# Nanobody substitutions against the circadian clock protein KaiB

The target is the circadian clock protein KaiB from a Deltaproteobacteria bacterium.

Target sequence: MEGHANGKEGHLLRMRLFVAGNQPNSRLARETLERIWQEHLRDRCVLEVVDVLEDFRPALEEKVFVAPTLVIYEASSQIRLVGSLSEPSRLLNLLGIQGEAKRA

Starting nanobody, the first template: QVQLVESGGGLVQPGGSLRLSCAASGFTFSSYWMNWYRQVPGQGLEWVTSIQTDGSTRYADSVKGRFTVSRDNPKSTVSLQMNSLKPEDTGVYYCMARRGIFGGPEHWGQGTQVTVSS

Predicted structure:
Amino acid sequence: MEGHANGKEGHLLRMRLFVAGNQPNSRLARETLERIWQEHLRDRCVLEVVDVLEDFRPALEEKVFVAPTLVIYEASSQIRLVGSLSEPSRLLNLLGIQGEAKRA
Amino acid sequence: QVQLVESGGGLVQPGGSLRLSCAASGFTFSSYWMNWYRQVPGQGLEWVTSIQTDGSTRYADSVKGRFTVSRDNPKSTVSLQMNSLKPEDTGVYYCMARRGIFGGPEHWGQGTQVTVSS
């Protein structure tokens, strides 16, 4: 009895956003990522927000030394975007979403 | 039409070096994320390294410190400098291009053989 497709890793991209509480750059990164998530990623990604002020161990294990930092788990590697995500086109280009939007 | 052509493979002794090149045509090279994969006989494809549009690089743990990827956007080429080669680096090396994680089809070259023989 599975009420969801959680056993299938199909097209779900895993991401973690490391933040430092509600500090300005962390808040901006969270807001920007949430907007992109709502517009483009709802059915394509699993997002976890990790607050390093509450628990620093996940950031240490991932060798994340700056907050905010977005980690994208792609295949056998990780892609890291450091900073507030104030330039969302960098993330959209990395994900290939702007290219898809221009095809039509 | 899109075309990727790898070159520079060959036979080399352990500890030696090779430089692979991938010439691209048929698309806007500077907008593409460029990748190297390898296939060891009897195994699946293994990701080796990537270089993104902004020049940032990532490497598989098995090649870090020994391999260096670079791109030359004006010449539409990506290169892989392979140093301190080991027998386990033997395989067919493929160049692959895509626009991003969700960005359309992957474009693959036909591969170049690298043999590291002791």
């Amino acid at each position: 009895m599975e009420g969801h497709a959680n056993g299938k890793e199909g097209h779900l991209l895993r991401m973690r956003l490391f933040v430092a509480g509600n500090q300005p750059n962390s808040r901006l990164a969270r807001e920007t990522l949430e907007r992109i998530w709502q517009e483009h990623l709802r059915d394509r990604c699993v997002l976890e927000v990790v607050d390093v002020l509450e628990d620093f161990r996940p950031a240490l294990e991932e060798k994340v030394f700056v907050a905010p930092t977005l980690v994208i788990y792609e295949a056998s590697s990780q892609i890291r975007l450091v900073g507030s995500l104030s330039e969302p086109s960098r993330l959209l280009n990395l994900l290939g979403i702007q290219g898809e939007a221009k095809r039509a | 039409q899109v075309q990727l052509v790898e070159s520079g493979g060959g036979l080399v002794q352990p500890g030696g070096s090779l430089r692979l090149s991938c010439a691209a045509s048929g698309f806007t090279f500077s907008s593409y994320w460029m990748n190297w994969y390898r296939q060891v006989p009897g195994q699946g494809l293994e990701w080796v390294t990537s270089i993104q549009t902004d020049g940032s690089t990532r490497y598989a743990d098995s090649v870090k410190g020994r391999f260096t990827v670079s791109r030359d956007n004006p010449k539409s080429t990506v290169s892989l400098q392979m140093n301190s080669l080991k027998p386990e680096d033997t395989g067919v090396y493929y160049c692959m291009a895509r626009r991003g994680i969700f960005g359309g089809p992957e474009h693959w070259g036909q591969g170049t053989q690298v043999t590291v023989s002791s």

All structures and binding effects here are model predictions, so experiments might show something different.

1. What do G100F and G103D in the binder's CDR3 loop do? Prediction: binding is much weaker in the model, and the template stays. Both glycines lie lightly against target L95 and G96, and the variant has no reliable placement. The loop may need glycine's small size or backbone freedom here, though either substitution could be responsible.

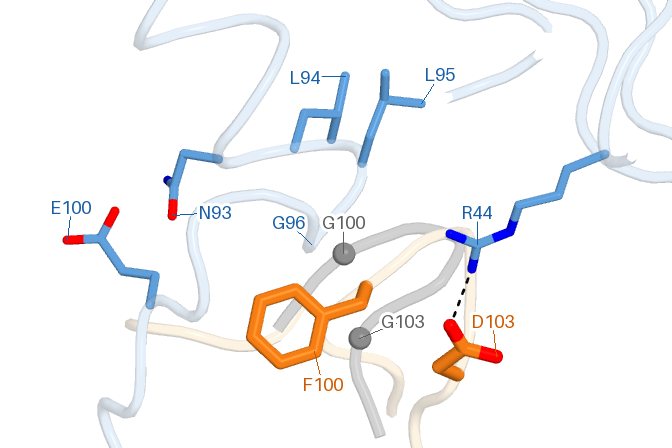
G100F and G103D near target N93, L94, L95 and G96, with old side chains in gray, new ones in orange and target residues in blue. Dashes in these pictures mark polar contacts in a single prediction; only those that persist from model to model count as bonds in the text.

2. How does the binder fare with Q52L in CDR2 and F102Q in CDR3? Prediction: it is far less likely to bind, by the model, and neither substitution is kept. Binder Q52 only grazes the target, whereas F102 rests against target L13, L41, R44, C45 and L95. The variant cannot be placed with confidence, plausibly because a polar amide suits this largely hydrophobic patch poorly.

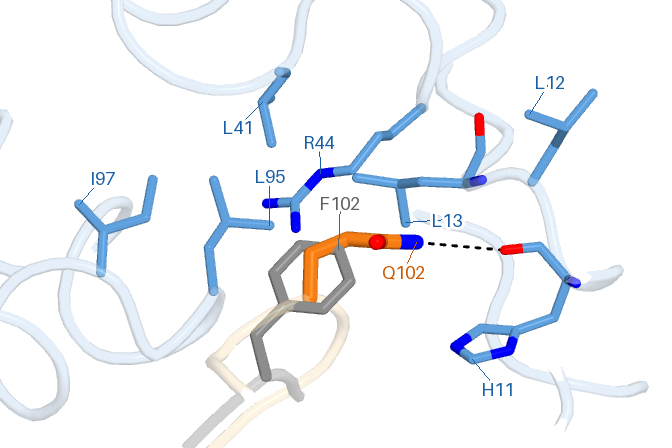
F102Q among target L13, L41, R44 and L95.

3. What follows from G100E and I101M, neighbours in CDR3? Prediction: the modelled interaction gets much weaker, so the template stands. Binder I101 sits against target L13, E74 and L95 and makes backbone hydrogen bonds with L94 and L95. The variant finds no dependable pose. Glutamate may crowd the loop, or flexible methionine may fill the site less snugly than isoleucine.

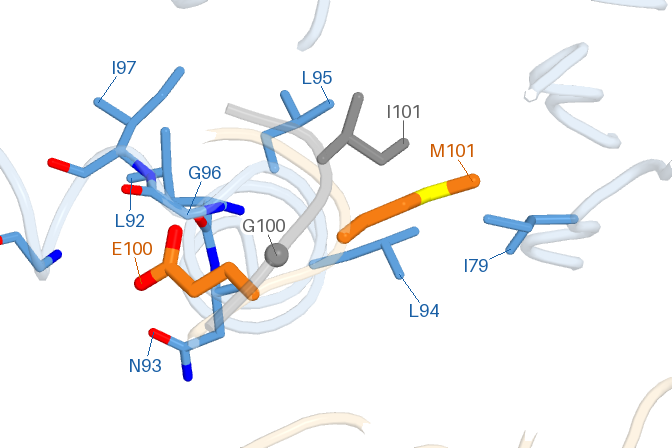
I101M and G100E near target I79, L94 and L95, with the variant laid onto the template's pose.

4. What is the effect of R99Y and G104R in CDR3? Prediction: the pair is predicted to boost binding greatly, and this becomes the template. Binder R99 hydrogen-bonds to the backbone of target G99; Y99 instead lies against target G96 and G99, whose exposed backbone may suit a flat ring. Binder R104 brushes target K8, where glycine had no steady contact. Elsewhere, binder W33 gains contact with target L94, while binder R58 adds packing against target S77 and a hydrogen bond to the E74 backbone. Neither substitution can be credited alone.

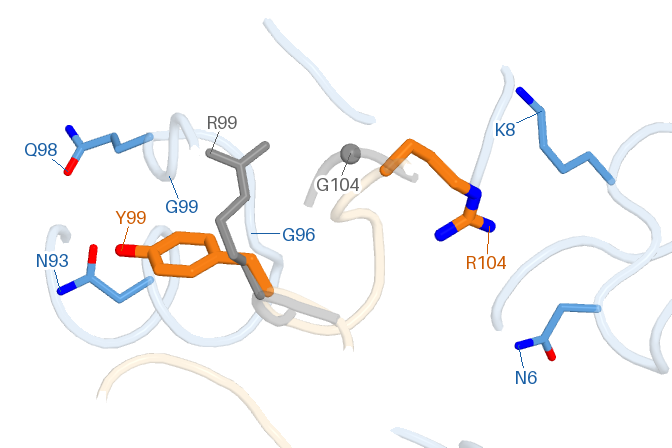
R99Y and G104R near target K8, G96 and G99, with the old binder laid onto the new pose.

5. How do Q52F in CDR2 and Y99K in CDR3 affect binding? Prediction: modelled binding is sharply reduced, and the template is retained. Binder F52 meets target I79 and L94 more fully than glutamine does, but K99 only skims target G96. The pose shifts, and binder R58 loses its packing against target S77. Losing the tyrosine may outweigh the new contact, or the bulkier F52 may itself displace the binder.

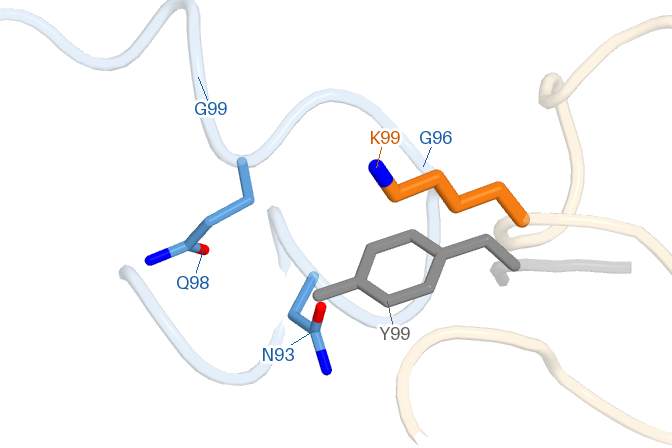
Y99K beside target N93, G96, Q98 and G99.

6. What happens with Y99F and G103N in CDR3? Prediction: the variant is much less likely to bind, by the model, and is set aside. In the template, binder Y99 covers target G96 and G99, and binder G103 lies near target L95. No trustworthy pose remains to show whether the missing hydroxyl or the added side chain at 103 matters more.

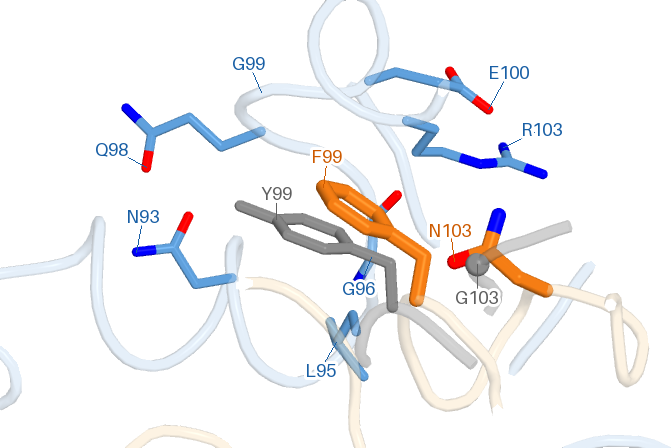
Y99F and G103N near target L95, G96 and G99.

7. What comes of Q52N in CDR2 with E106R in CDR3? Prediction: they are predicted to diminish binding greatly, leaving the template in place. The shorter N52 keeps a faint contact with target L94 but no longer reaches I79. Binder R106 grazes target M1, E2 and E74, where glutamate had no steady partner. Binder W47 loses contact with target A75, and binder R58 loses its hydrogen bond to the target E74 backbone. These indirect losses may account for the decline.

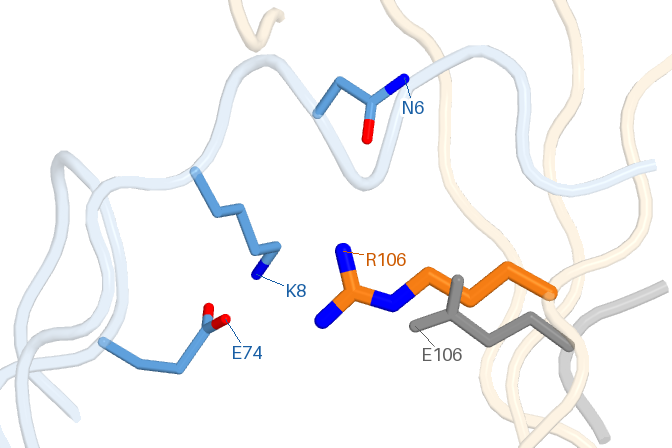
E106R near target N6, K8 and E74.

8. How does CDR3 respond to Y99T and G100Y? Prediction: the modelled interaction gets weaker, and the pair is dropped. The pose shifts, with binder T99 making a backbone hydrogen bond to target R44. Binder Y100 lies against target L12, L13 and E74 and hydrogen-bonds to E74. Binder S31 and W33 gain hydrogen bonds too, but W47 loses target S76 and S77, and binder R58 loses target I79. The new contacts apparently do not repay the loosened hold on this target strand.

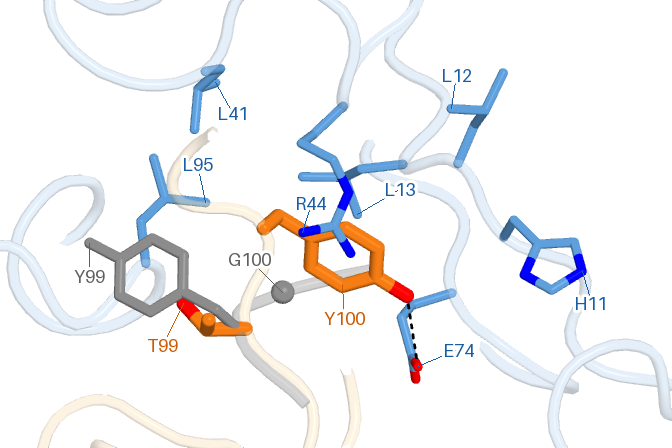
G100Y and Y99T near target L12, L13, R44 and E74, with the old binder laid onto the new pose.

9. What do R58V in CDR2 and M96D in CDR3 change? Prediction: binding is far weaker in the model, so the template stays. Binder R58 forms a salt bridge with target E74, hydrogen-bonds to its backbone and leans on target S77 and I79. Valine's side chain can supply neither polar interaction, and the variant has no credible placement. Binder M96 has no steady target contact, but a charge there might also disturb the loop's base.

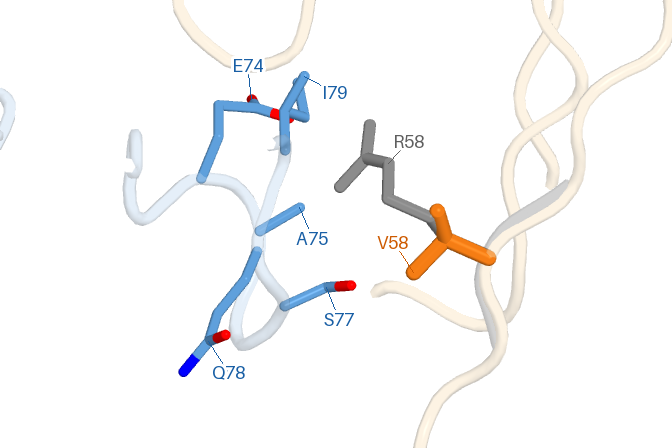
R58V near target E74, S77 and I79, with the variant laid onto the template's pose.

10. Where do Y32F in CDR1 and I101D in CDR3 lead? Prediction: the binder is far less likely to bind, by the model, and neither is adopted. Binder Y32 makes no lasting target contact, while I101 nestles against target L13, E74 and L95. Aspartate would put a negative charge beside leucines and a glutamate, a likely reason that no reliable pose emerges.

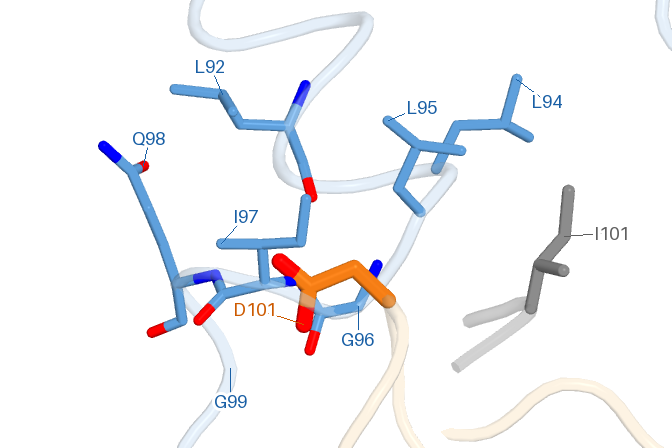
I101D near target L94, L95 and G96, with the variant laid onto the template's pose.

11. What if CDR3 takes Y99R and G103L? Prediction: modelled binding is greatly reduced, and the template holds. Restoring arginine removes the ring that lies against target G96 and G99, while leucine adds bulk where glycine approaches target L95 and G96. Both could contribute, but the variant's placement is too uncertain to tell.

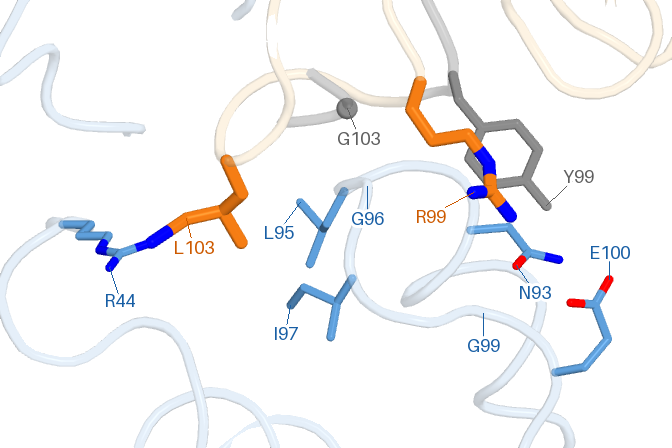
Y99R and G103L near target R44, L95, G96 and G99.

12. How do R58N in CDR2 and Y99F in CDR3 play out? Prediction: the modelled interaction gets far weaker, and both are discarded. The model cannot settle on a pose. Asparagine can form hydrogen bonds, but lacks the reach and charge behind arginine's salt bridge to target E74. The loss of the binder's Y99 hydroxyl may also count.

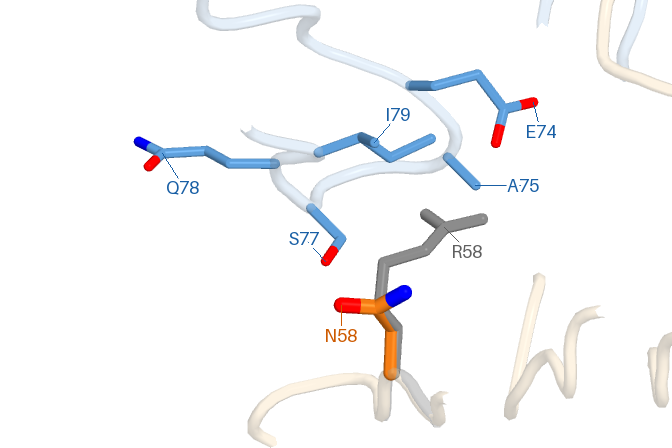
R58N near target E74, S77 and I79, with the variant laid onto the template's pose.

13. What results from R98K and F102L in CDR3? Prediction: binding is stronger in the model, and this variant becomes the template. Binder K98 keeps the salt bridge that arginine makes with target E74. Binder L102 gives up target C45 but retains L13, R44 and L95, including the backbone hydrogen bond to L95. Next door, binder I101 gains packing against target I72 and L94. The smaller leucine may let the loop seat more closely, although lysine could contribute as well.

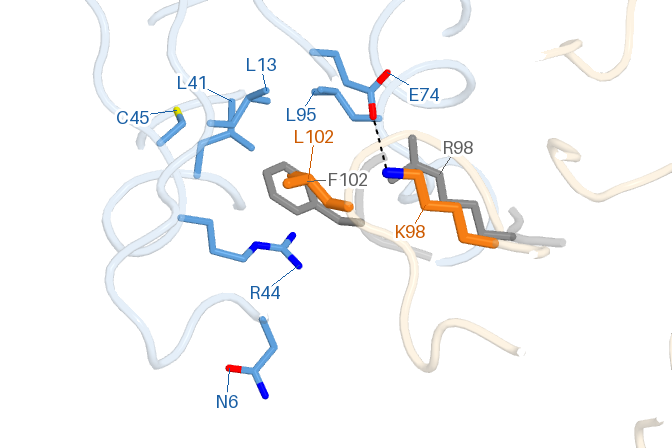
F102L and R98K among target L13, R44, C45, E74 and L95.

14. What is the outcome of L102V and R104G in CDR3? Prediction: the pair is predicted to diminish binding sharply, so the template remains. No convincing pose is found. Valine is shorter than leucine and branches nearer the backbone, so it may fit target L13, R44 and L95 less well. Binder R104 has no steady target contact in this template, but glycine there might loosen the loop.

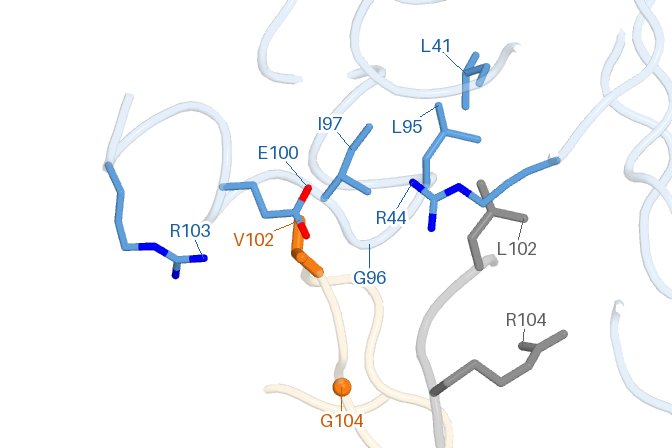
L102V and R104G near target L41, R44 and L95, with the variant laid onto the template's pose.

15. How does I101L combine with R104G in CDR3? Prediction: the variant is much less likely to bind, by the model, and is not carried forward. Binder L101 meets the same target residues as isoleucine (L13, I72, E74, I79, L94 and L95) and adds a backbone hydrogen bond with L95. Binder L102 gains target C45, and position 104 has no steady partner either way. The contacts do not explain the loss.

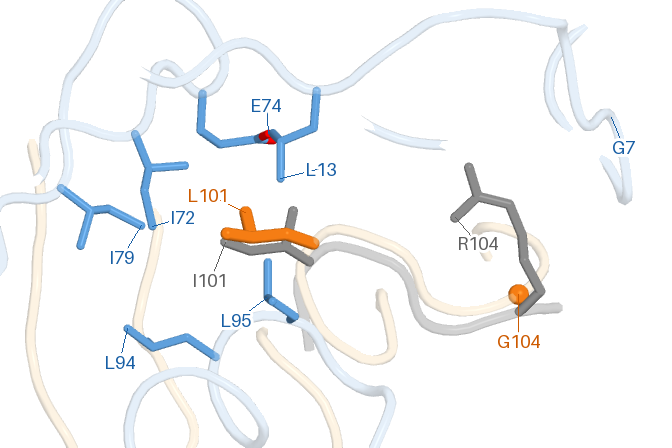
I101L and R104G with target L13, I72, E74, I79, L94 and L95.

16. What do W33Y in CDR1 and L102F in CDR3 bring? Prediction: modelled binding is much weaker, and the template is kept. Binder W33 rests on target I79 and L94, whereas Y33 turns to target E74 and hydrogen-bonds with it. Binder F102 adds target L41, C45 and I97, yet binder K98 loses its salt bridge to target E74, and binder I101 loses target I72. Tyrosine may compete for the glutamate, or the larger ring at 102 may unseat its neighbour.

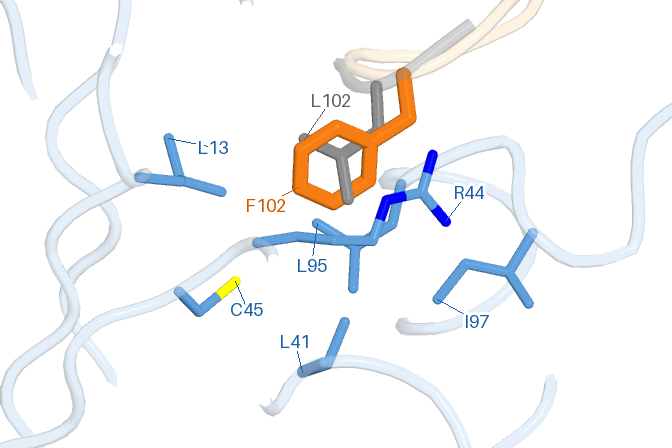
L102F among target L13, L41, R44, C45, L95 and I97.

17. What happens when I101L and L102V are made together in CDR3? Prediction: the modelled interaction gets much weaker, and the template stands. Both positions keep their target partners. Binder L101 adds a backbone hydrogen bond with target L95, and binder V102 adds one with target R44, while framework residue W47 of the binder loses target S76. These small differences hardly explain so large a decline, though exact side-chain shape may matter.

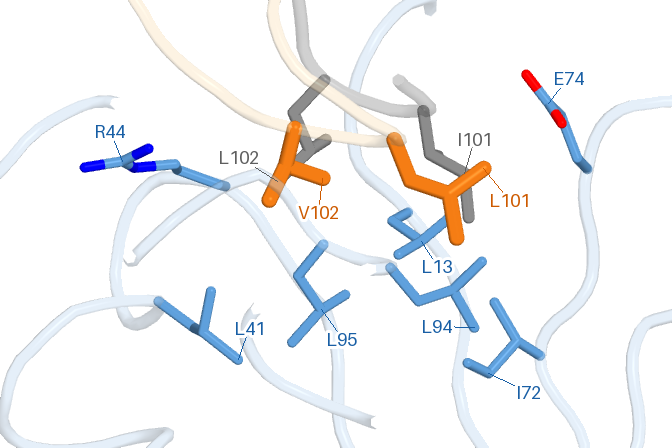
I101L and L102V among target L13, R44, I72, E74, L94 and L95.

18. How does the binder fare with Y99V and G100V in CDR3? Prediction: computed binding is greatly reduced, and neither substitution is kept. Binder Y99 lies on target G96, and binder G100 skims target N93 through G96. The variant has no dependable pose, perhaps because adjacent branched side chains restrict the loop's backbone while the flat ring is lost.

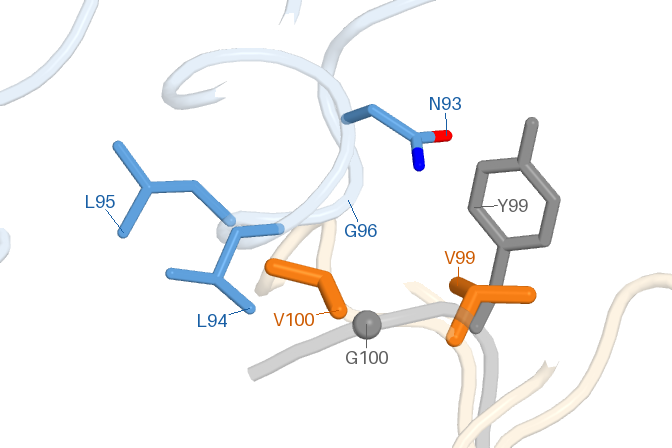
G100V and Y99V near target N93, L94, L95 and G96, with the variant laid onto the template's pose.

The best design overall is the template from trial 13, carrying R98K, R99Y, F102L and G104R. Its predicted binding is much stronger than that of the starting nanobody, and the model is moderately confident in its interface.

Final sequence: QVQLVESGGGLVQPGGSLRLSCAASGFTFSSYWMNWYRQVPGQGLEWVTSIQTDGSTRYADSVKGRFTVSRDNPKSTVSLQMNSLKPEDTGVYYCMAKYGILGRPEHWGQGTQVTVSS

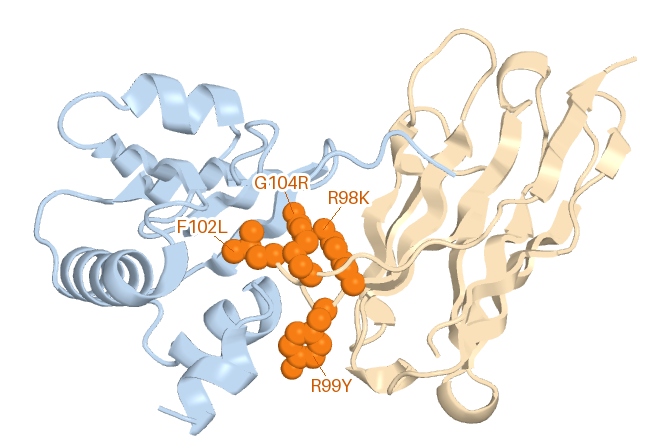
The whole final complex, with the target in pale blue, the binder in pale orange and side chains that differ from the start as orange spheres.

What does KaiB want from a binder? Every trial pairs substitutions, so preferences at single positions are inferences. The predictions favor a hydrophobic CDR3 tip, with isoleucine at 101 and leucine at 102, set against target L13 and L95 and hydrogen-bonded to the backbone of target L94 and L95. They favor positive side chains, binder R58 and K98, for salt bridges with target E74. Aromatic residues extend the interface: binder W33 on target I79 and L94, binder W47 on target A75 to S77, and binder Y99 on target G96. Binder R104 also belongs to the favored combination, despite having no steady contact.

The predictions favor keeping binder Q52 and the glycines at 100 and 103, since every variant that replaces one fares worse. They disfavor polar side chains at 101 or 102, short neutral ones at 58, and replacing Y99 or R104. Even conservative changes at the tip can accompany a large predicted loss, so extra contacts alone are a poor guide to a better design.